Client: The target is a YgiT family zinc finger protein: MKEQQIHWCDKCNKEVQFEEDKHFIERDETLTFKGETVTVIGAKIPVCHVCNNEITDEKLDTKIMQSAIKLWEEKTGKRFK

The starting antibody Fv, numbered sequentially along each chain, is: VH: QVQLVQSGAEVKKPGSSVKVSCKASGGTFKTYFTSWVRQAPGQGLEWMGWILALTNVTNYAQKFQGRVIITADESSNTAYMELNSLKSEDTAVYYCAKRPPMNRDQPNKELVNGLDIWGQGTMVTVSS VL: DIVLTQTPLSLPVSLGDQASISCRSSQSVVDSNGDTLLHWYLQKPGQSPKLLIYKVSNRFSGVPDRFSGSGSGTDFTLKISRVEAEDLGVYFCSQEDEDMQFTFGAGTKLELK

A model of the two together, with the target as the first chain:
């Protein structure tokens, strides 16, 4: 099921429709924490469908951050604290 | 657009505690770091600590370690800063501010390193 | 501990002047990834600080191109090519470390002559 939401785009200066399974780009994203860097390969970055500017989406942003934390814990052998 | 709205001004006695709230609207509260920064009257800025609501992980400036407690409530999108054992030199405006979670190399991206969105500030006056 | 020294502490100007503000760090502010986490904020009278420049030279969204940042090593500069009335206030440089802890300079007050 596709969810439609309304998100703010700062570049367009307006609200735009957002669909989490359509309105993203794939890019590798890094997290650096306490001197250790990890990369989330192929992260789905929410974007404005009108101008392709990056925007925020709770589900996609949470998945990226949770993936980064998991990779960081695997790399360091520590809990993310 | 993310906005941070803080609780109102407070007048406190020395030795008491204060708890300032910072409510986020818009954006994704739990995936960014909420920092607290204070500014004594006529003075510069002093970072106190941050919290990541997604994990409840905190980090405190050494100066405030043992006196500051930063918490978050995901259900209300609100972060809190509590400062204990108040002294007159704790009289300041207390700000919350957002730090984005990831270093993204995007030329057109608005999310950045640094403290990009700030609350309006909460004046805390500690007087005998 | 890193100390950020701003000069001057007060910078009187006329509207239309070029302004230049210096920030010197006591040690390198380059992180383990090679990023230089040196930022600039403007605090207008009665307002919260606002991010102007992040990572030395990147303008934050909505910041006019009359603002530019430069520098390397331990010496950094914020320039305003033509000062407007809305630019008046206190400018802070800031360093961010790998634990996302922040240190601020003492500020430079940009004010009318």
């Amino acid at each position: 099921m596709k969810e439609q939401q309304i998100h703010w785009c700062d570049k367009c200066n307006k609200e735009v429709q957002f669909e989490e399974d359509k309105h993203f780009i794939e890019r590798d994203e890094t997290l650096t924490f306490k001197g250790e860097t990890v990369t989330v390969i192929g992260a789905k970055i929410p974007v404005c469908h009108v101008c392709n500017n990056e925007i925020t989406d709770e589900k996609l942003d949470t998945k990226i951050m949770q993936s980064a934390i998991k990779l960081w814990e695997e790399k360091t052998g520590k809990r993310f604290k | 657009q993310v906005q941070l709205v803080q609780s109102g001004a407070e007048v406190k006695k020395p030795g008491s505690s204060v708890k300032v709230s910072c409510k986020a609207s818009g954006g994704t509260f739990k995936t960014y770091f909420t920092s607290w920064v204070r500014q004594a009257p006529g003075q510069g800025l002093e970072w106190m600590g941050w919290i990541l609501a997604l994990t409840n992980v905190t980090n405190y400036a050494q100066k405030f370690q043992g006196r500051v407690i930063i918490t978050a409530d995901e259900s209300s999108n609100t972060a809190y800063m509590e400062l204990n054992s108040l002294k007159s030199e704790d009289t300041a405006v207390y700000y919350c501010a957002k730090r984005p979670p990831m270093n993204r190399d995007q030329p057109n991206k608005e999310l950045v390193n640094g403290l990009d969105i700030w609350g309006q500030g909460t004046m805390v006056t500690v007087s005998s | 501990d890193i100390v950020l020294t701003q000069t001057p502490l007060s910078l009187p100007v006329s509207l239309g002047d070029q302004a230049s503000i210096s920030c010197r760090s006591s040690q390198s502010v380059v992180d383990s990834n090679g990023d230089t986490l040196l930022h600039w904020y403007l605090q207008k009278p009665g307002q919260s600080p606002k991010l102007l420049i992040y990572k030395v030279s990147n303008r934050f969204s909505g910041v006019p191109d009359r603002f530019s940042g430069s520098g390397s090593g331990t010496d950094f500069t914020l320039k305003i090519s033509r000062v407007e009335a809305e630019d008046l206030g206190v400018y802070f440089c800031s360093q961010e470390d790998e634990d996302m802890q922040f240190t601020f300079g003492a500020g430079t007050k940009l004010e009318l002559k």

Consultant: All structures and binding effects here are computational predictions, with no experimental measurements behind them.

Client: What happens with VH T31N + F33I, both in CDR-H1?

Consultant: The pair is predicted to weaken binding greatly. In the starting design, VH T31 rests against target D61 and T62, and VH F33 against M65, all on a helix. The variant has no reliable placement, so the cost could come from the more polar asparagine, the lost ring or both.

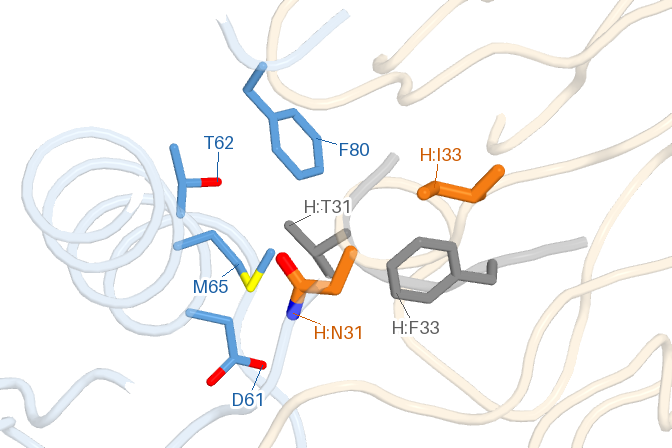
VH T31N + F33I near target D61, T62 and M65, with old side chains gray, new ones orange and target residues blue. The close-ups each come from a single predicted structure, whose polar contacts are dashed; a bond that most other predictions lack is treated as absent in the text.

Client: And VH K30R + F33Y, in the same loop?

Consultant: Computed binding goes down. VH K30 forms a salt bridge with target E58 and touches T62, whereas arginine makes only a backbone hydrogen bond to E58. Tyrosine leaves target M65 to hydrogen-bond with the backbone of K81. The new bonds apparently do not repay the lost salt bridge and nonpolar contact.

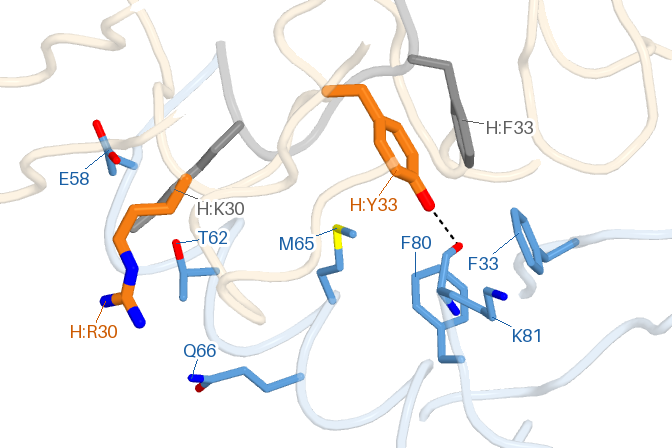
VH K30R + F33Y with target E58, T62, M65 and K81.

Client: How about VH T55D + R104E, in CDR-H2 and CDR-H3?

Consultant: This is expected to be a much weaker binder, with no dependable pose. VH T55 grazes target I69 and F80, and VH R104 forms salt bridges with E54 and D61. One new carboxylate would face nonpolar groups and the other acidic ones, so either could be responsible.

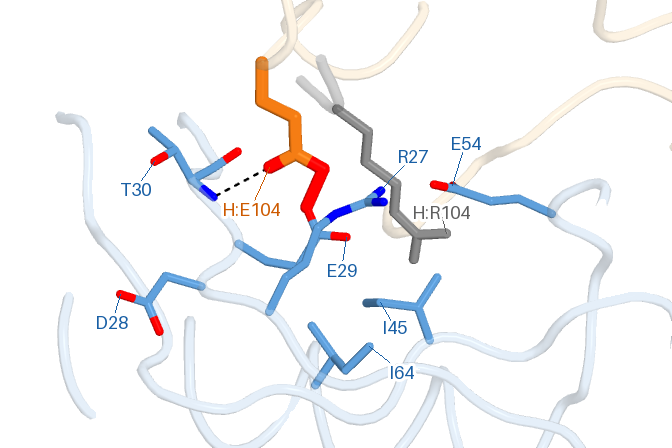
VH R104E with target R27, E29 and E54.

Client: What does VH T28V + L52Y do, in CDR-H1 and CDR-H2?

Consultant: It is predicted to destabilize the complex severely, leaving its arrangement uncertain. VH T28 lies against target D57 and E58, and VH L52 against F80. Valine removes a hydroxyl beside acids, while tyrosine may crowd the leucine's site.

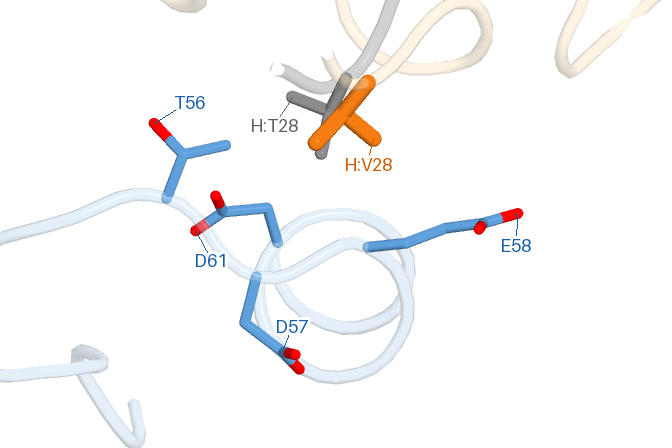
VH T28V with target D57, E58 and D61.

Client: Suppose the step is VH L54Y + R104Y, in CDR-H2 and CDR-H3.

Consultant: Computed binding falls sharply, and no trustworthy pose emerges. VH L54 meets target M65, where a ring may be too bulky. Tyrosine also cannot reproduce the salt bridges of VH R104, though the two effects cannot be separated.

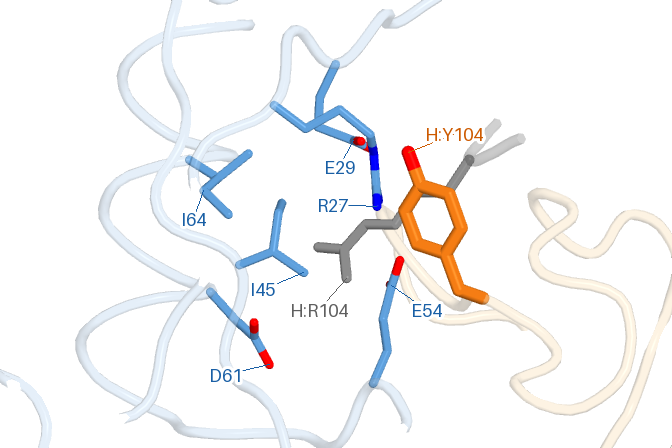
VH R104Y laid onto the earlier design's pose, with target E54 and D61.

Client: What about VH T31H + V57L, in CDR-H1 and CDR-H2?

Consultant: They are expected to reduce affinity greatly. VH T31 sits against target D61 and T62, and VH V57 against F80 and K81. Both replacements are larger and might not fit, but the variant's placement is too uncertain to tell.

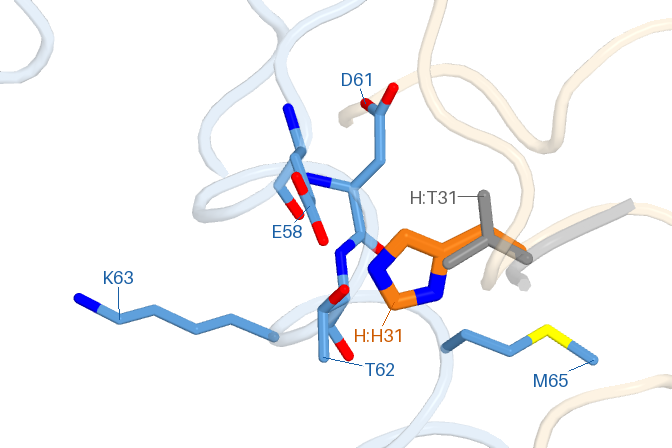
VH T31H laid onto the earlier design's pose, with target D61, T62 and M65.

Client: And VH T55V + E110K, in CDR-H2 and CDR-H3?

Consultant: This step is predicted to strengthen binding greatly, and it becomes the running best. Valine swaps threonine's hydroxyl for a methyl, turning a glancing touch on target I69 and F80 into proper packing. VH E110 has no lasting contact, while lysine brushes target E54. Nonpolar burial and a better charge match could both contribute.

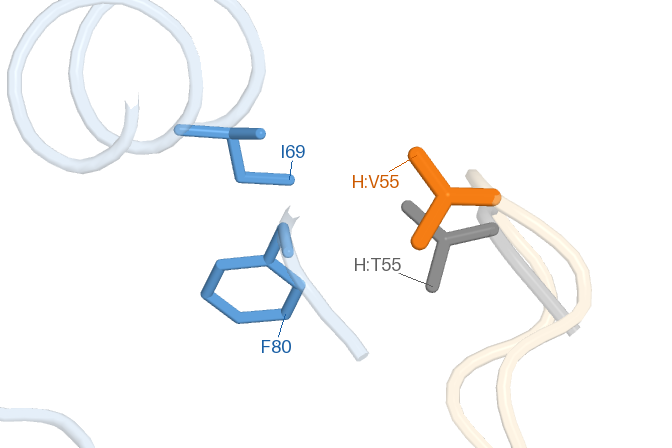
VH T55V with target I69 and F80.

Client: With those carried forward, what does VH G26K + VL S32Q do, in CDR-H1 and CDR-L1?

Consultant: Computed binding drops. Neither residue at VH 26 engages the target. Glutamine keeps the hydrogen bond from VL S32 to the target G35 backbone, packs against that residue and adds a bond to T37. These contacts do not explain the loss.

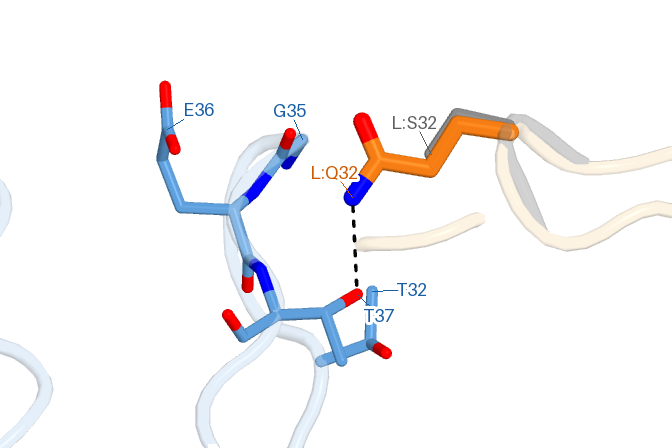
VL S32Q with target G35 and T37, the old binder laid onto the new pose.

Client: How does VH G27V + F33Y fare, in CDR-H1?

Consultant: It is expected to bind far more weakly than the running best. VH G27 skims target T56, and valine loses that touch. Tyrosine only grazes target F33, M65 and F80, where phenylalanine sits firmly against M65. Both tyrosine variants loosen that contact, suggesting the hydroxyl suits this nonpolar patch poorly.

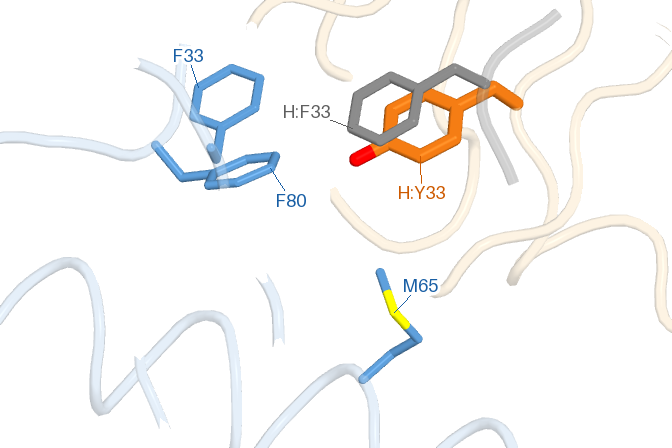
VH F33Y with target F33, M65 and F80.

Client: What about VH M102I + Q106D, in CDR-H3?

Consultant: The pair is predicted to weaken binding. VH M102 reaches target T30, I64 and M65, while isoleucine meets L31 and M65. Aspartate loses the faint touch of VH Q106 on target R27. Elsewhere, VH T28 loses its hydrogen bond to target D61, so the branched isoleucine may be shifting the fit.

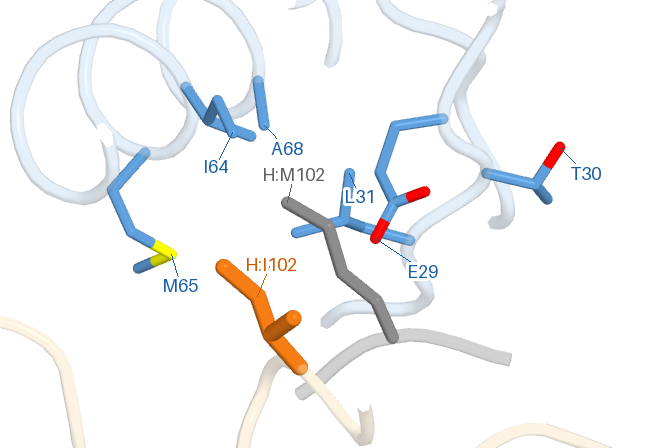
VH M102I with target T30, L31, I64 and M65.

Client: And VH W50L + VL N33G, in CDR-H2 and CDR-L1?

Consultant: Affinity is expected to fall. VH W50 lies against target F33, and VL N33 hydrogen-bonds to T32 and T37, all on strands. Neither smaller replacement keeps hold of the target, probably for lack of reach.

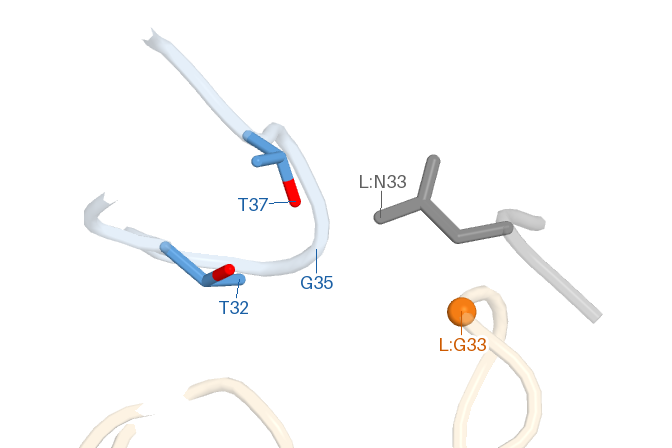
VL N33G with target T32, G35 and T37.

Client: What happens with VL N33F + D99S, in CDR-L1 and CDR-L3?

Consultant: Computed binding goes down steeply. Phenylalanine lies against target T30 and T37 but cannot make the asparagine's hydrogen bonds. Serine only skims target K34 and G35, whereas aspartate nestles against K34. Polar partners seem to suit this region better.

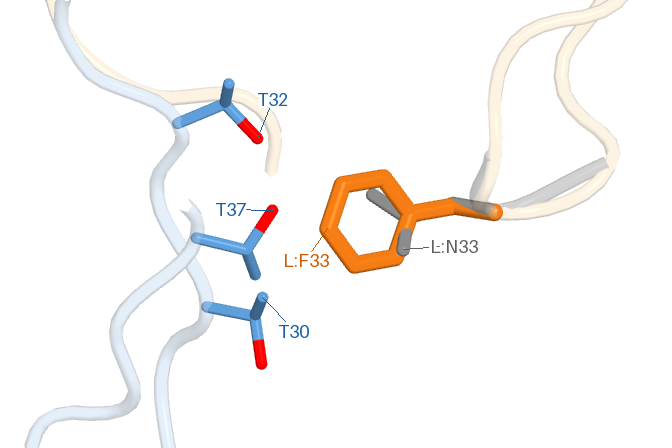
VL N33F with target T30, T32 and T37, the old binder laid onto the new pose.

Client: How about VH N103P + R104S, in CDR-H3?

Consultant: Predicted binding is essentially unchanged. Proline loses the backbone hydrogen bond from VH N103 to target T30. Serine gives up the arginine's salt bridges, here with target E29 and E54, but also ends its close approach to the positive R27. Those effects may offset each other, so VH R104 looks dispensable in this pairing. The running best stays as it is.

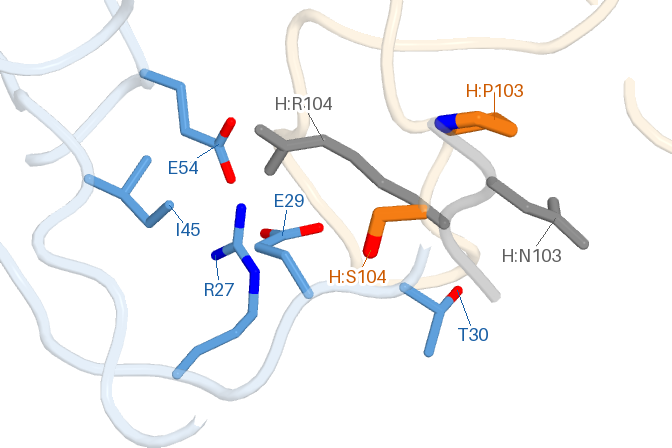
VH N103P + R104S with target R27, E29, T30 and E54.

Client: What does VH T31R + P101K do, in CDR-H1 and CDR-H3?

Consultant: It is predicted to destabilize the complex greatly, and no credible pose results. VH T31 now meets target T62 and M65, and VH P101 also touches M65. Long, charged side chains probably fit poorly around that methionine.

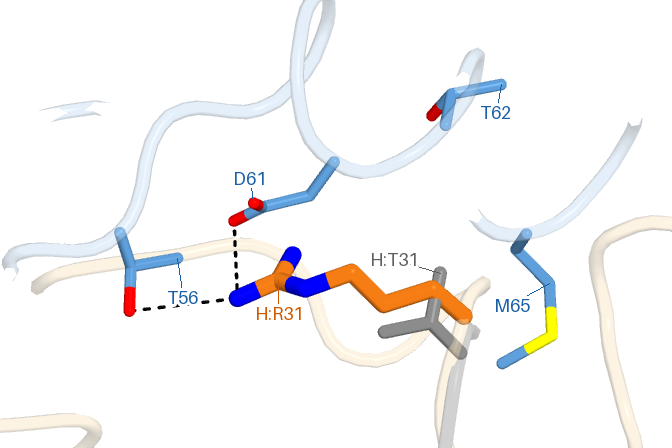
VH T31R with target D61, T62 and M65.

Client: And VH T28V + L54T, in CDR-H1 and CDR-H2?

Consultant: A much weaker binder is expected. In the running best, VH T28 hydrogen-bonds to target D61 and rests against E58, but valine merely brushes E58. Threonine at VH 54 still contacts target M65. The missing hydroxyl at VH 28 is the most visible cause, although neither substitution is isolated.

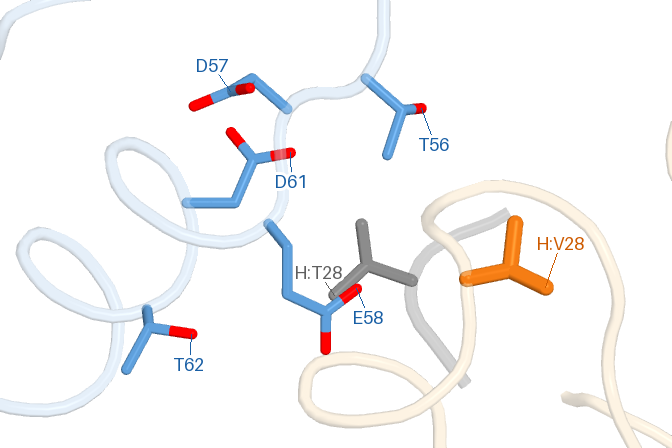
VH T28V with target E58 and D61.

Client: What about VH T28R + L52K, in those same loops?

Consultant: Computed binding plunges, with no reliable placement. Arginine might complement the target's acids, but it is much larger than the threonine bonded to target D61. Lysine would put a charge where VH L52 meets target M65 and F80.

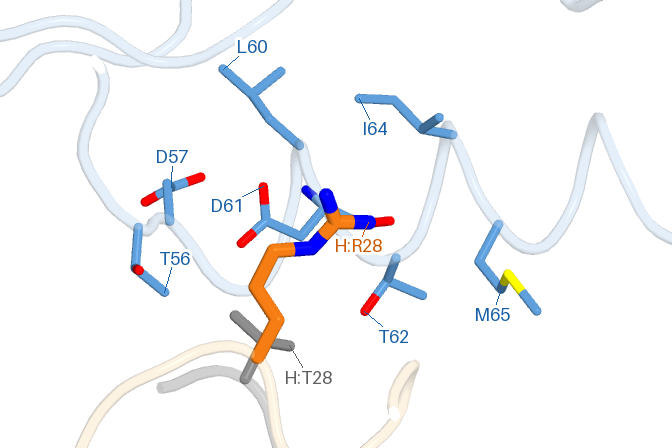
VH T28R laid onto the earlier design's pose, with target D57 and D61.

Client: How does VH K109T + VL E98L fare, in CDR-H3 and CDR-L3?

Consultant: The pair is expected to enhance affinity, and it becomes the running best. Neither residue at VH 109 holds a target contact. VL E98 engages target K34 and G35, while leucine keeps the G35 packing and moves the backbone hydrogen bond from K34 to G35. Elsewhere, VH G27 gains a bond to target T56, VH F33 reaches F80, and VH W50 moves from target F33 to K34. The gain may reflect this wider resettling.

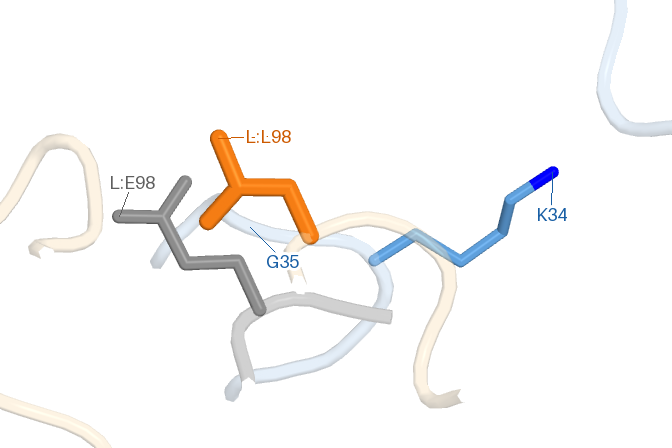
VL E98L with target K34 and G35.

Client: Which design is best overall?

Consultant: The one carrying VH T55V + K109T + E110K + VL E98L. It is predicted to bind far more strongly than the start, with a confidently modelled interface: VH: QVQLVQSGAEVKKPGSSVKVSCKASGGTFKTYFTSWVRQAPGQGLEWMGWILALVNVTNYAQKFQGRVIITADESSNTAYMELNSLKSEDTAVYYCAKRPPMNRDQPNTKLVNGLDIWGQGTMVTVSS VL: DIVLTQTPLSLPVSLGDQASISCRSSQSVVDSNGDTLLHWYLQKPGQSPKLLIYKVSNRFSGVPDRFSGSGSGTDFTLKISRVEAEDLGVYFCSQEDLDMQFTFGAGTKLELK

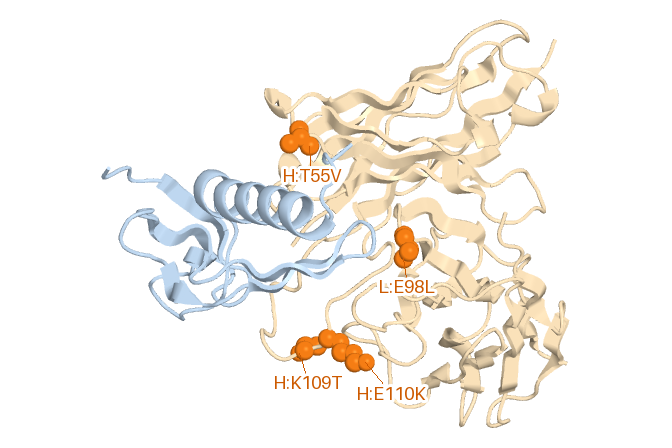
The final complex, with the target pale blue, the binder pale orange and side chains that differ from the start as orange spheres.

Client: What does this target want from a binder?

Consultant: The predictions favor nonpolar cover over target M65, I69 and F80, supplied by VH F33, L52, L54, V55, V57 and P101, with VH M102 reaching L31 and I64. Along the acidic part of the helix, they favor small threonines at VH 28 and 31, the former bonded to target D61, and VH K30 paired with E58. VH R104 pairs with target E54 and D61 but appears more negotiable.

Around target T32 to E36, they favor backbone hydrogen bonds, from VH R99 and P101 and VL S32 and L98, with VH W50 and VL M100 packed alongside.

They disfavor charges or added hydroxyls on the nonpolar patch, larger residues at VH 31, and loss of the hydrogen-bonding side chain at VH 28 or VL 33. Because the substitutions all come in pairs, each single-position preference remains an inference.